# Interface edits in a nanobody against a bacterial YlxR domain-containing protein

Target, YlxR domain-containing protein: MPGPVRTCISCRAKKHPNELIRFNLDADHSLTINARARTGRSFYICQNRDCLNSATAKDACRVLKSPVTAEALATAIQNPLCQQR

Starting nanobody (VHH), numbered sequentially along the chain: DVQLVESGGGLVQAGGSLRLSCAASGFTFSDSSMYWGRQAPGKGREWVSGISSDGSSTAYASSVKGRFTISRDNAKNTLYLQMNNLKPEDTALYYCVKAEIEIGPGGRVRILEDYWGQGTQVTVSS

Predicted starting complex, target first:
């Protein structure tokens, strides 16, 4: 495979990371969106409204192996939606 | 009617700090997720940082992580943004935003229409 691929948690498509939005859970339990480098686990979502609006906290928790509430997910998802306005 | 009134902006030298406030009314503040947005001259809107209704969850754009801190005081119906180590690229009109979200099964999140304040200007000089 050319380069690493990541899975969108919503549609399960496998894409190159630069086609996805990265959500990283930092040590202080905040989410950081699209940083180049950091420690910790990440989940990915396609940059489109359908995938952003179908993401679930259950899937984020599974990928991160850490608690993520629906409201925490909602606060992070607003980033990509704001940029599309 | 939802009202969001931002304050605390101003002119500051690079490396300096400012604390923005947003007074909220017309809705149950403690039930609402909130965020800060900004818009620099000639650029589109940029999401800066968000916070859950009880303040327990926060999120940051990578450009501000480690420098900005979002917080809220639900007893005072006020949202805050502490901005440290300010840079000229932080120059923008900063908006307080009430997020409209719908939560479904499995914690599925649907983002609905937002409400935006009038903004407070932050200008960072070199």
């Amino acid at each position: 495979m050319p380069g690493p691929v990541r899975t969108c948690i919503s549609c399960r498509a496998k894409k190159h990371p630069n086609e996805l939005i990265r959500f990283n859970l930092d040590a202080d339990h905040s989410l950081t969106i699209n940083a180049r480098a950091r420690t910790g686990r990440s989940f990915y979502i396609c940059q489109n409204r359908d995938c952003l609006n179908s993401a679930t906290a259950k899937d984020a928790c599974r990928v991160l192996k850490s608690p993520v509430t629906a409201e925490a997910l909602a606060t992070a998802i607003q980033n990509p939606l704001c940029q599309q306005r | 009617d939802v009202q969001l009134v931002e304050s605390g902006g101003g002119l500051v030298q690079a490396g300096g700090s400012l604390r923005l406030s947003c007074a909220a009314s017309g809705f149950t503040f403690s039930d609402s997720s909130m965020y800060w947005g900004r818009q620099a001259p000639g650029k589109g809107r940029e999401w800066v940082s968000g916070i859950s209704s009880d303040g327990s969850s926060t999120a940051y754009a990578s450009s501000v992580k480690g420098r900005f801190t979002i917080s809220r005081d639900n007893a005072k119906n006020t949202l805050y943004l502490q901005m440290n180590n300010l840079k000229p690229e932080d120059t923008a009109l900063y908006y307080c935003v009430k997020a409209e979200i719908e939560i479904g099964p499995g914690g599925r999140v649907r983002i609905l229409e937002d409400y935006w304040g009038q903004g407070t200007q932050v200008t960072v000089s070199s």

All structures and binding outcomes described here are computational predictions, not measurements.

## 1. Ser33Trp and Ile101Glu

Upon Ser33Trp in CDR1 and Ile101Glu in CDR3, the complex is predicted to form much less readily. Where serine only grazed the target helix, tryptophan lies against Glu71, Ala74 and Thr75, and the new glutamate hydrogen-bonds to target Gln78. However, binder Ser53 loses its hydrogen bonds to target Glu71, which may outweigh these gains. The starting sequence remains the working design.

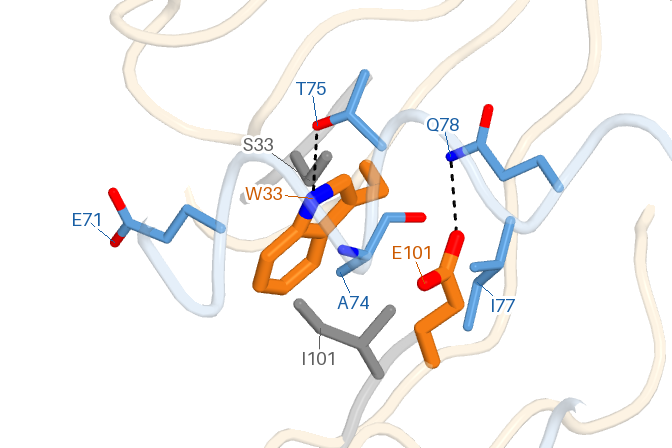
Ser33Trp and Ile101Glu near target Glu71, Ala74, Thr75 and Gln78, with old side chains in gray, new ones in orange and target residues in blue. These views use one predicted model apiece and draw its polar contacts as dashes; the description keeps to bonds found in a majority of the models.

## 2. Gly50Ala and Ile51Thr

When Gly50Ala and Ile51Thr are introduced into CDR2, predicted binding is weakened. The added methyl at position 50 meets target Thr75, while position 51 stays peripheral. Binder Ile111 loses touch with target Ala74, so even a small addition may shift the fit along the helix. Neither edit is kept.

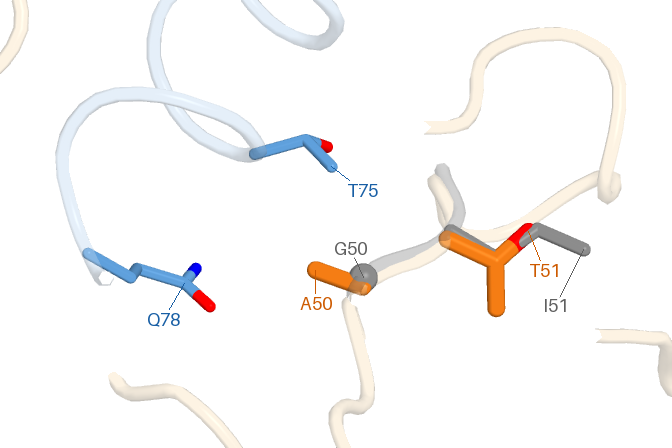
Gly50Ala and Ile51Thr beside target Thr75 and Gln78.

## 3. Tyr35Gln, Arg108Tyr and Ile111Ser

With Tyr35Gln, Arg108Tyr and Ile111Ser, the binder is predicted to bind far less avidly, and no reliable complex is obtained. In the working design, Tyr35 rests against target Gln78, Arg108 hydrogen-bonds to the target Asn53 backbone, and Ile111 covers target Ala74, Gln78 and Leu81. Shrinking two nonpolar surfaces on the same helix is a plausible cause. The edits are discarded.

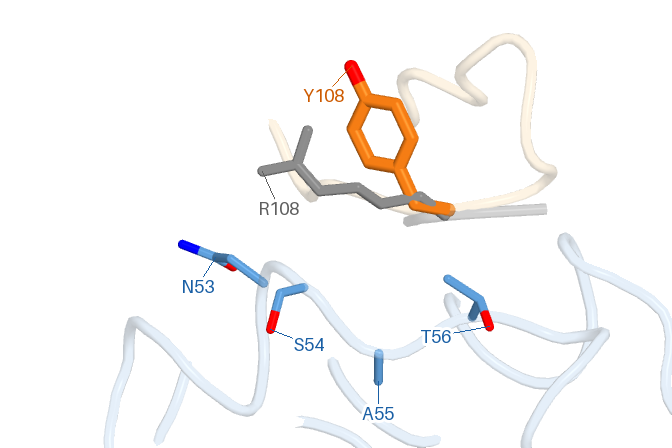
Arg108Tyr beside target Asn53, Ser54, Ala55 and Thr56.

## 4. Ile101Phe and Ile111Val

Given Ile101Phe and Ile111Val, both in CDR3, the model would expect improved binding. Phenylalanine retains the contact with target Ala74 and extends to Glu71. Valine trades target Ala74 for Ile77, keeps Gln78 and Leu81, and forms a backbone hydrogen bond to target Asn53. Binder Ser33 also gains a hydrogen bond to target Glu71. A broad ring and a compact hydrophobic residue appear to seat the loop better, and both enter the working design.

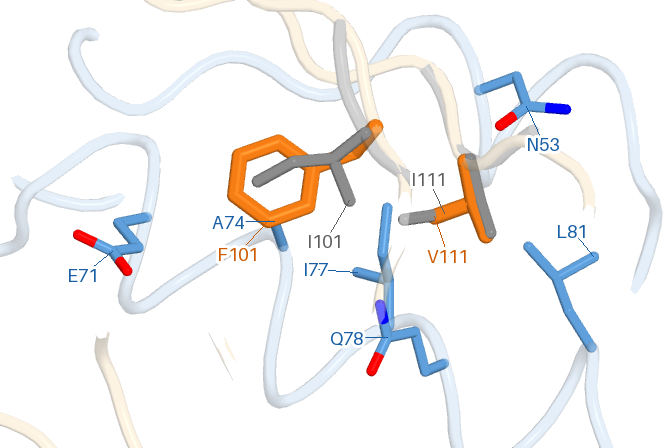
Ile101Phe and Ile111Val with target Asn53, Glu71, Ala74, Ile77, Gln78 and Leu81.

## 5. Tyr35Val and Gly107Phe

The binder carrying Tyr35Val and Gly107Phe is predicted to underperform the working design by a wide margin, with no dependable binding geometry. Valine may be too short to replace the tyrosine against target Gln78. Gly107 shares a backbone hydrogen bond with target Ala57, and phenylalanine could crowd or stiffen this part of CDR3. Both edits are dropped.

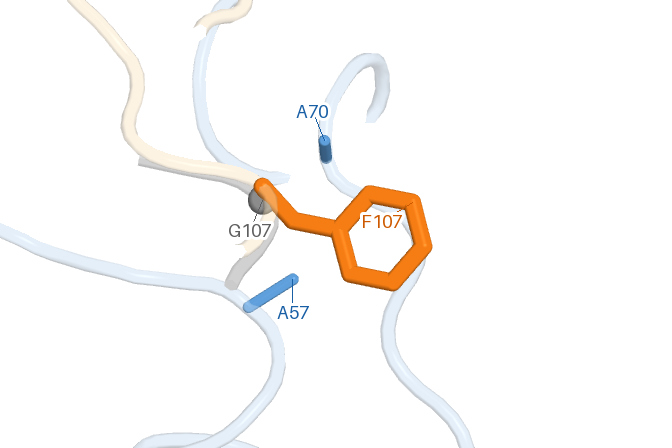
Gly107Phe near target Ala57 and Ala70.

## 6. Glu100Leu and Phe101Val

Upon Glu100Leu and Phe101Val, the modelled complex forms far less readily. Position 100 loses its marginal contact with target Gln78. Valine only brushes target Ala74 and Gln78, whereas phenylalanine covered Glu71 and Ala74. Hydrophobicity without reach seems insufficient at position 101, and the working design is unchanged.

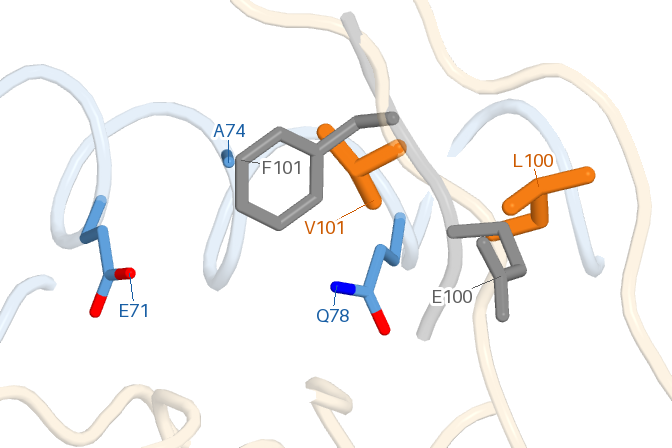
Glu100Leu and Phe101Val near target Glu71, Ala74 and Gln78.

## 7. Ser33Tyr and Gly50Asn

When Ser33Tyr and Gly50Asn are introduced, predicted binding is greatly weakened and the binder cannot be placed with confidence. Ser33 had hydrogen-bonded to target Glu71, and Gly50 lay just within reach of target Thr75. Both replacements add bulk facing the helix, where space is probably limited. Neither is retained.

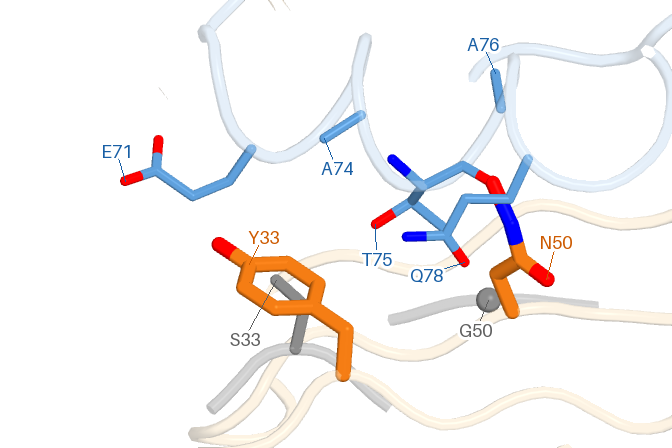
Ser33Tyr and Gly50Asn facing the target helix from Glu71 to Gln78.

## 8. Ser33Gln and Ser52Arg

With Ser33Gln and Ser52Arg, the binder is expected to bind much less avidly, and its position on the target is unresolved. Both serines contact target Glu71. Arginine could in principle pair with that carboxylate, but two long side chains may not fit where short ones sufficed. The serines stay.

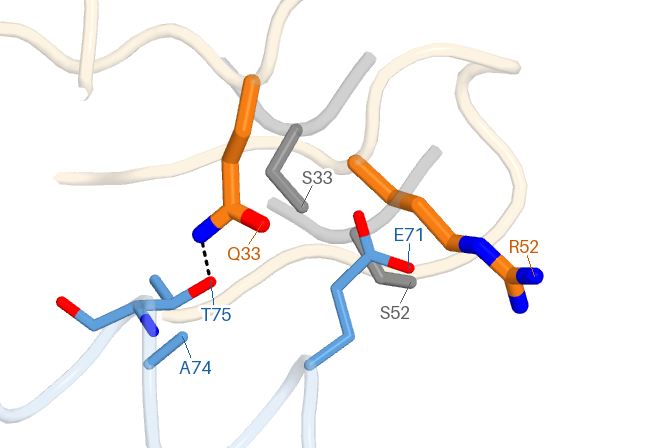
Ser33Gln and Ser52Arg near target Glu71, Ala74 and Thr75.

## 9. Gly107Val, Arg108Tyr and Val111Thr

Given Gly107Val, Arg108Tyr and Val111Thr, the model would expect sharply diminished binding, and it finds no trustworthy complex. The original residues hydrogen-bond to target Ala57 and Asn53. Valine restricts a backbone that glycine left flexible, and threonine puts a hydroxyl near hydrophobic target Ile77 and Leu81. Either could contribute, as could the tyrosine. All are discarded.

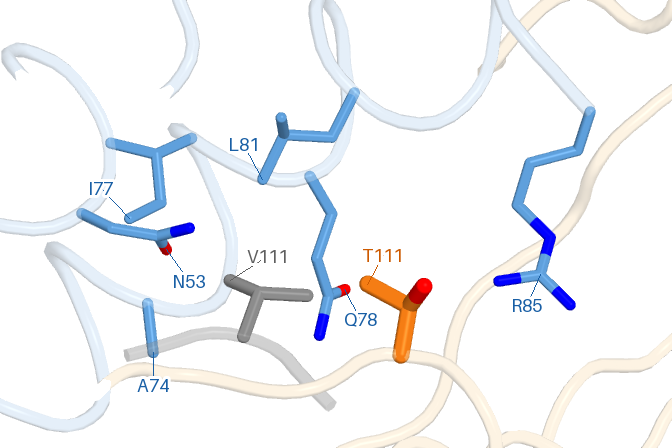
Val111Thr, laid onto the earlier design's pose, near target Asn53, Ile77, Gln78 and Leu81.

## 10. Ser33His and Ser53Asn

The binder carrying Ser33His and Ser53Asn falls far short of the working design in predicted binding. Histidine still touches target Glu71 and hydrogen-bonds to its backbone. Asparagine, however, makes no lasting contact, whereas Ser53 bonded to Glu71 through both backbone and side chain. Binder Ser52 and Phe101 also lose that glutamate, suggesting that the whole cluster loosens. The edits are not kept.

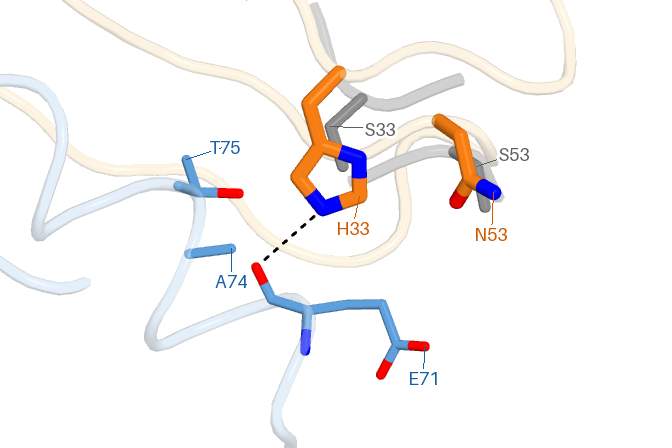
Ser33His and Ser53Asn near target Glu71, Ala74 and Thr75.

## 11. Ser33Thr and Ser52Thr

Upon Ser33Thr and Ser52Thr, the complex is predicted to form more readily. Thr33 preserves the hydrogen bond to target Glu71 and adds close contact with Glu71 and Thr75. Thr52 keeps target Glu71 and also reaches Ala72. Each edit retains the hydroxyl and adds one methyl, probably filling small gaps without displacing neighbors. Both join the working design.

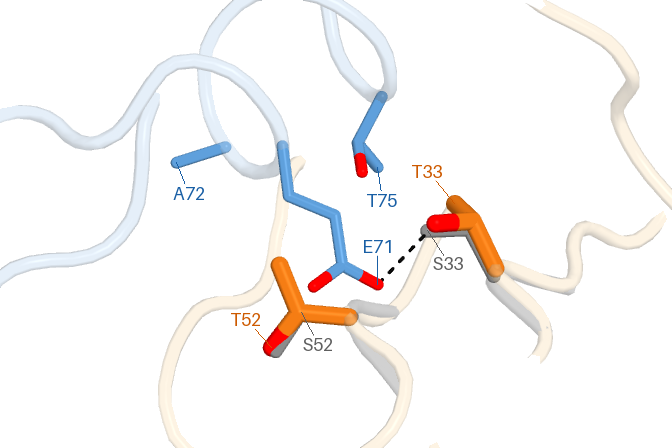
Ser33Thr and Ser52Thr with target Glu71, Ala72 and Thr75.

## 12. Thr33His, Thr52Asn and Gly107Met

When Thr33His, Thr52Asn and Gly107Met are introduced, computed binding is severely weakened, and no credible complex emerges. The edits replace both threonines fitted around target Glu71 and the glycine bonded to target Ala57. With two regions disturbed at once, the cause cannot be assigned. The working design stands.

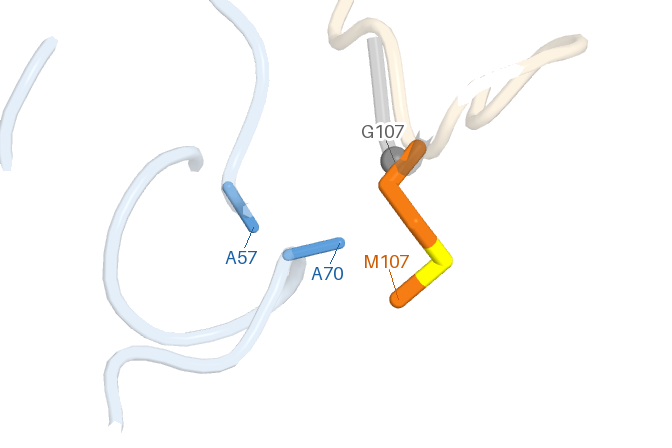
Gly107Met near target Ala57 and Ala70.

## 13. Thr52Asp and Arg110Ile

With Thr52Asp and Arg110Ile, the binder is predicted to bind less avidly. Aspartate gives up target Ala72 and places a negative charge beside Glu71, where repulsion is likely. Isoleucine scarcely reaches target Asn53, against which the arginine rested. Binder Thr33, Trp47 and Ile103 also lose contacts along the helix, and both edits are dropped.

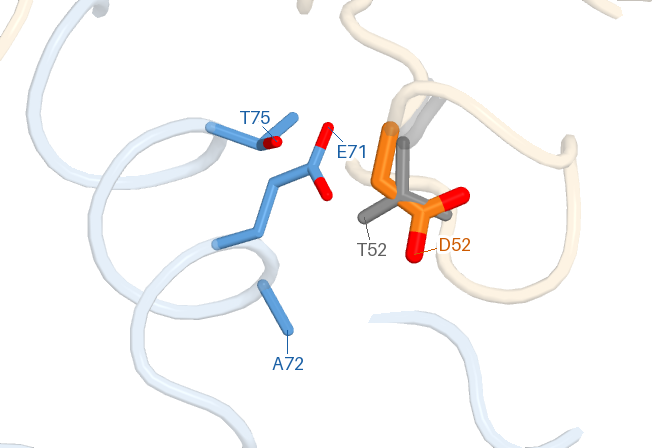
Thr52Asp near target Glu71, Ala72 and Thr75.

## 14. Ser53Thr and Val109Met

Given Ser53Thr and Val109Met, the model would expect greatly diminished binding. Threonine keeps both of the serine's hydrogen bonds to target Glu71. Methionine leaves target Ala70 and Leu73 for Ile77, and its backbone bonds to target Asn53 instead of Ala55. The longer side chain may push CDR3 out of register, though this step does not isolate it. Neither edit is retained.

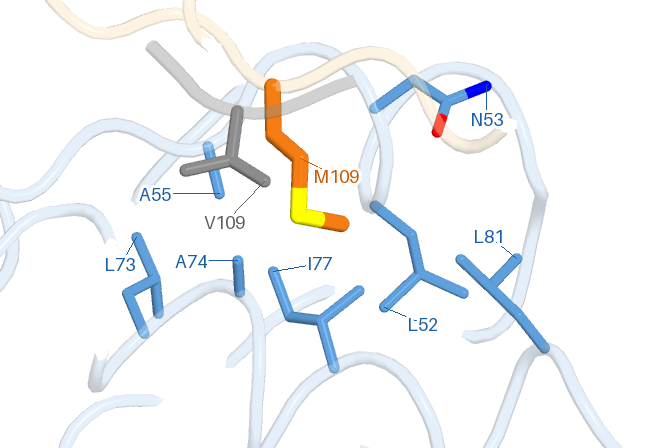
Val109Met among target Asn53, Ala55, Leu73, Ala74 and Ile77.

## 15. Gly50His, Val109Tyr and Val111Tyr

The binder carrying Gly50His, Val109Tyr and Val111Tyr is predicted to underperform the working design badly, without a reliable placement on the target. Gly50 lies near target Thr75, and the two valines cover a largely hydrophobic stretch from target Ala70 to Leu81. Aromatic rings probably exceed the available room. All three edits are discarded.

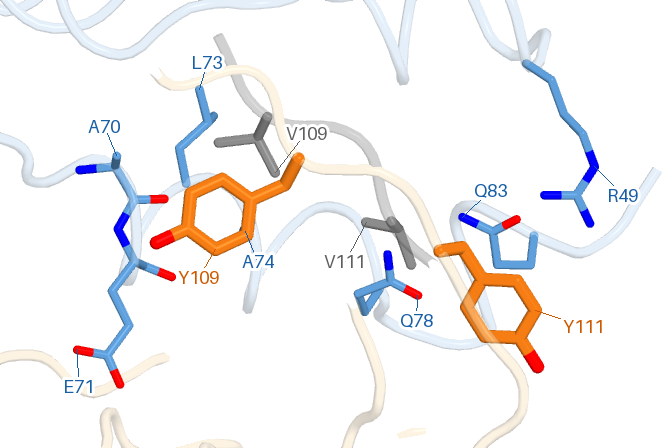
Val109Tyr and Val111Tyr near target Ala70, Leu73, Ala74 and Gln78.

## 16. Ser32Thr, Arg108Gln and Val109Thr

Upon Ser32Thr, Arg108Gln and Val109Thr, the modelled complex forms about as readily. Position 32 remains peripheral. Glutamine keeps target Ser54 but loses Thr56 and the hydrogen bond to Asn53. Thr109, similar in shape to valine, retains target Ala70, Leu73 and the backbone bond to Ala55. It loses Ala74 but adds a second bond to Ala55, which may compensate. The edits are not carried forward.

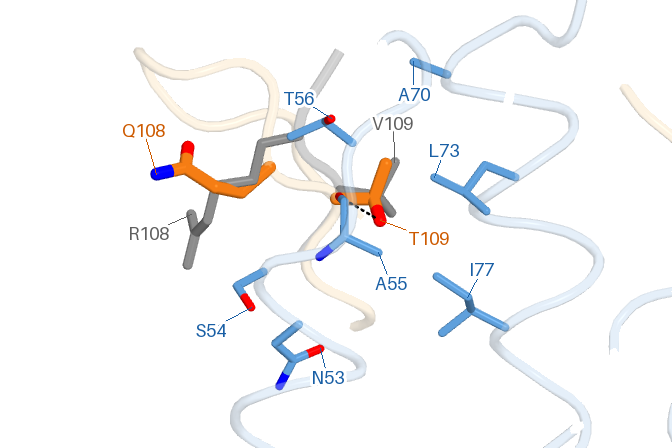
Arg108Gln and Val109Thr with target Asn53, Ser54, Ala55, Thr56, Ala70 and Leu73.

## 17. Ser53Asp and Phe101Gln

When Ser53Asp and Phe101Gln are introduced, predicted binding is much weakened. Aspartate loses the serine's hydrogen bonds to target Glu71, plausibly through charge repulsion. Glutamine touches target Ala74 but, unlike the ring, misses Glu71. Binder Thr33 also releases that glutamate. The working design is unchanged.

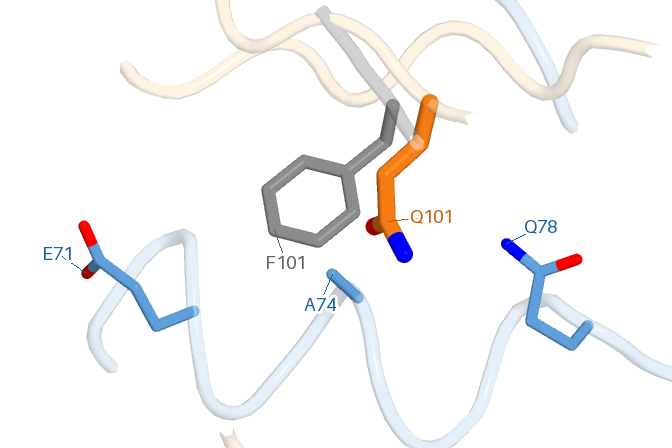
Phe101Gln near target Glu71, Ala74 and Gln78.

## 18. Ser57Leu, Thr58Gln and Ala99Leu

With Ser57Leu, Thr58Gln and Ala99Leu, the binder is predicted to bind more avidly. Serine touched only target Ala72, whereas Leu57 also reaches His29 and Leu31, spanning helix and strand. Gln58 preserves the backbone pairing with target Leu31. Leu99 covers target Ala74, Thr75 and Gln78, where alanine hardly made contact.

Binder Tyr35 and Trp47 gain hydrogen bonds to target Gln78 and Thr75, respectively. Binder Gly106 and Gly107 lose their backbone bonds to target Ala57 and Lys58, a cost that the added nonpolar contact appears to outweigh. All three edits are kept.

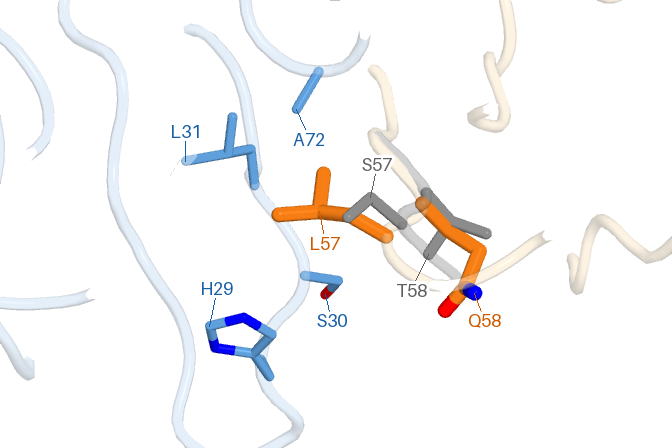
Ser57Leu and Thr58Gln with target His29, Ser30, Leu31 and Ala72.

## Final design

The best design combines steps 4, 11 and 18. It is predicted to bind far better than the starting nanobody, with a confidently modelled interface.

Final sequence: DVQLVESGGGLVQAGGSLRLSCAASGFTFSDSTMYWGRQAPGKGREWVSGITSDGSLQAYASSVKGRFTISRDNAKNTLYLQMNNLKPEDTALYYCVKLEFEIGPGGRVRVLEDYWGQGTQVTVSS

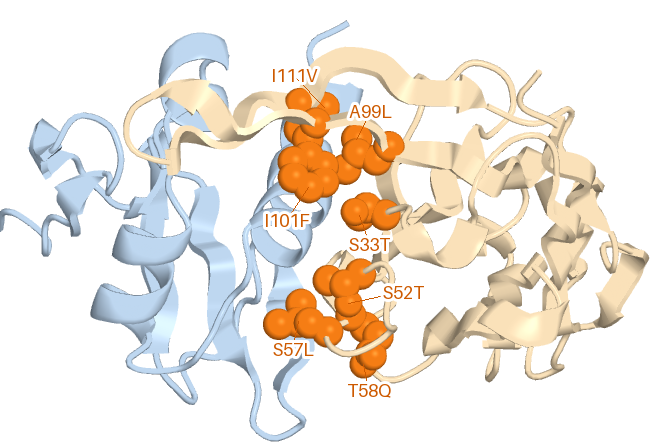
The final complex, with the target in pale blue, the binder in pale orange and side chains that differ from the start as orange spheres.

## What the predictions favor

Because edits were made in groups, individual preferences are inferences. The predictions favor close, mostly nonpolar coverage of the target helix from Ala70 to Cys82. On the binder, this means leucine at 99, an aromatic ring at 101 and compact branched residues at 109 and 111, with Tyr35 and Trp47 retained around target Gln78. Threonine appears tolerable at 109.

Around target Glu71 and Thr75, small hydroxyl-bearing residues are preferred: Thr33, Thr52 and Ser53. Every variant that loses the hydrogen bonds from position 53 has much weaker predicted binding.

Along the target strand, binder positions 58, 60 and 62 pair through their backbones with target Leu31 and Ile33, and binder Lys65 forms salt bridges with target Asp26 and Asp28. Apart from 58, these positions were not varied. A hydrophobic residue at binder position 57 suits the space between strand and helix.

The predictions argue against acidic residues at binder positions 52 and 53, bulk at 33, 50, 109 and 111, and polar residues at 101 and 111. Glycine is the safest choice at 107, since every variant replacing it lacks a reliable complex. Its flexibility or small size may matter more than its hydrogen bond, which the final design does without.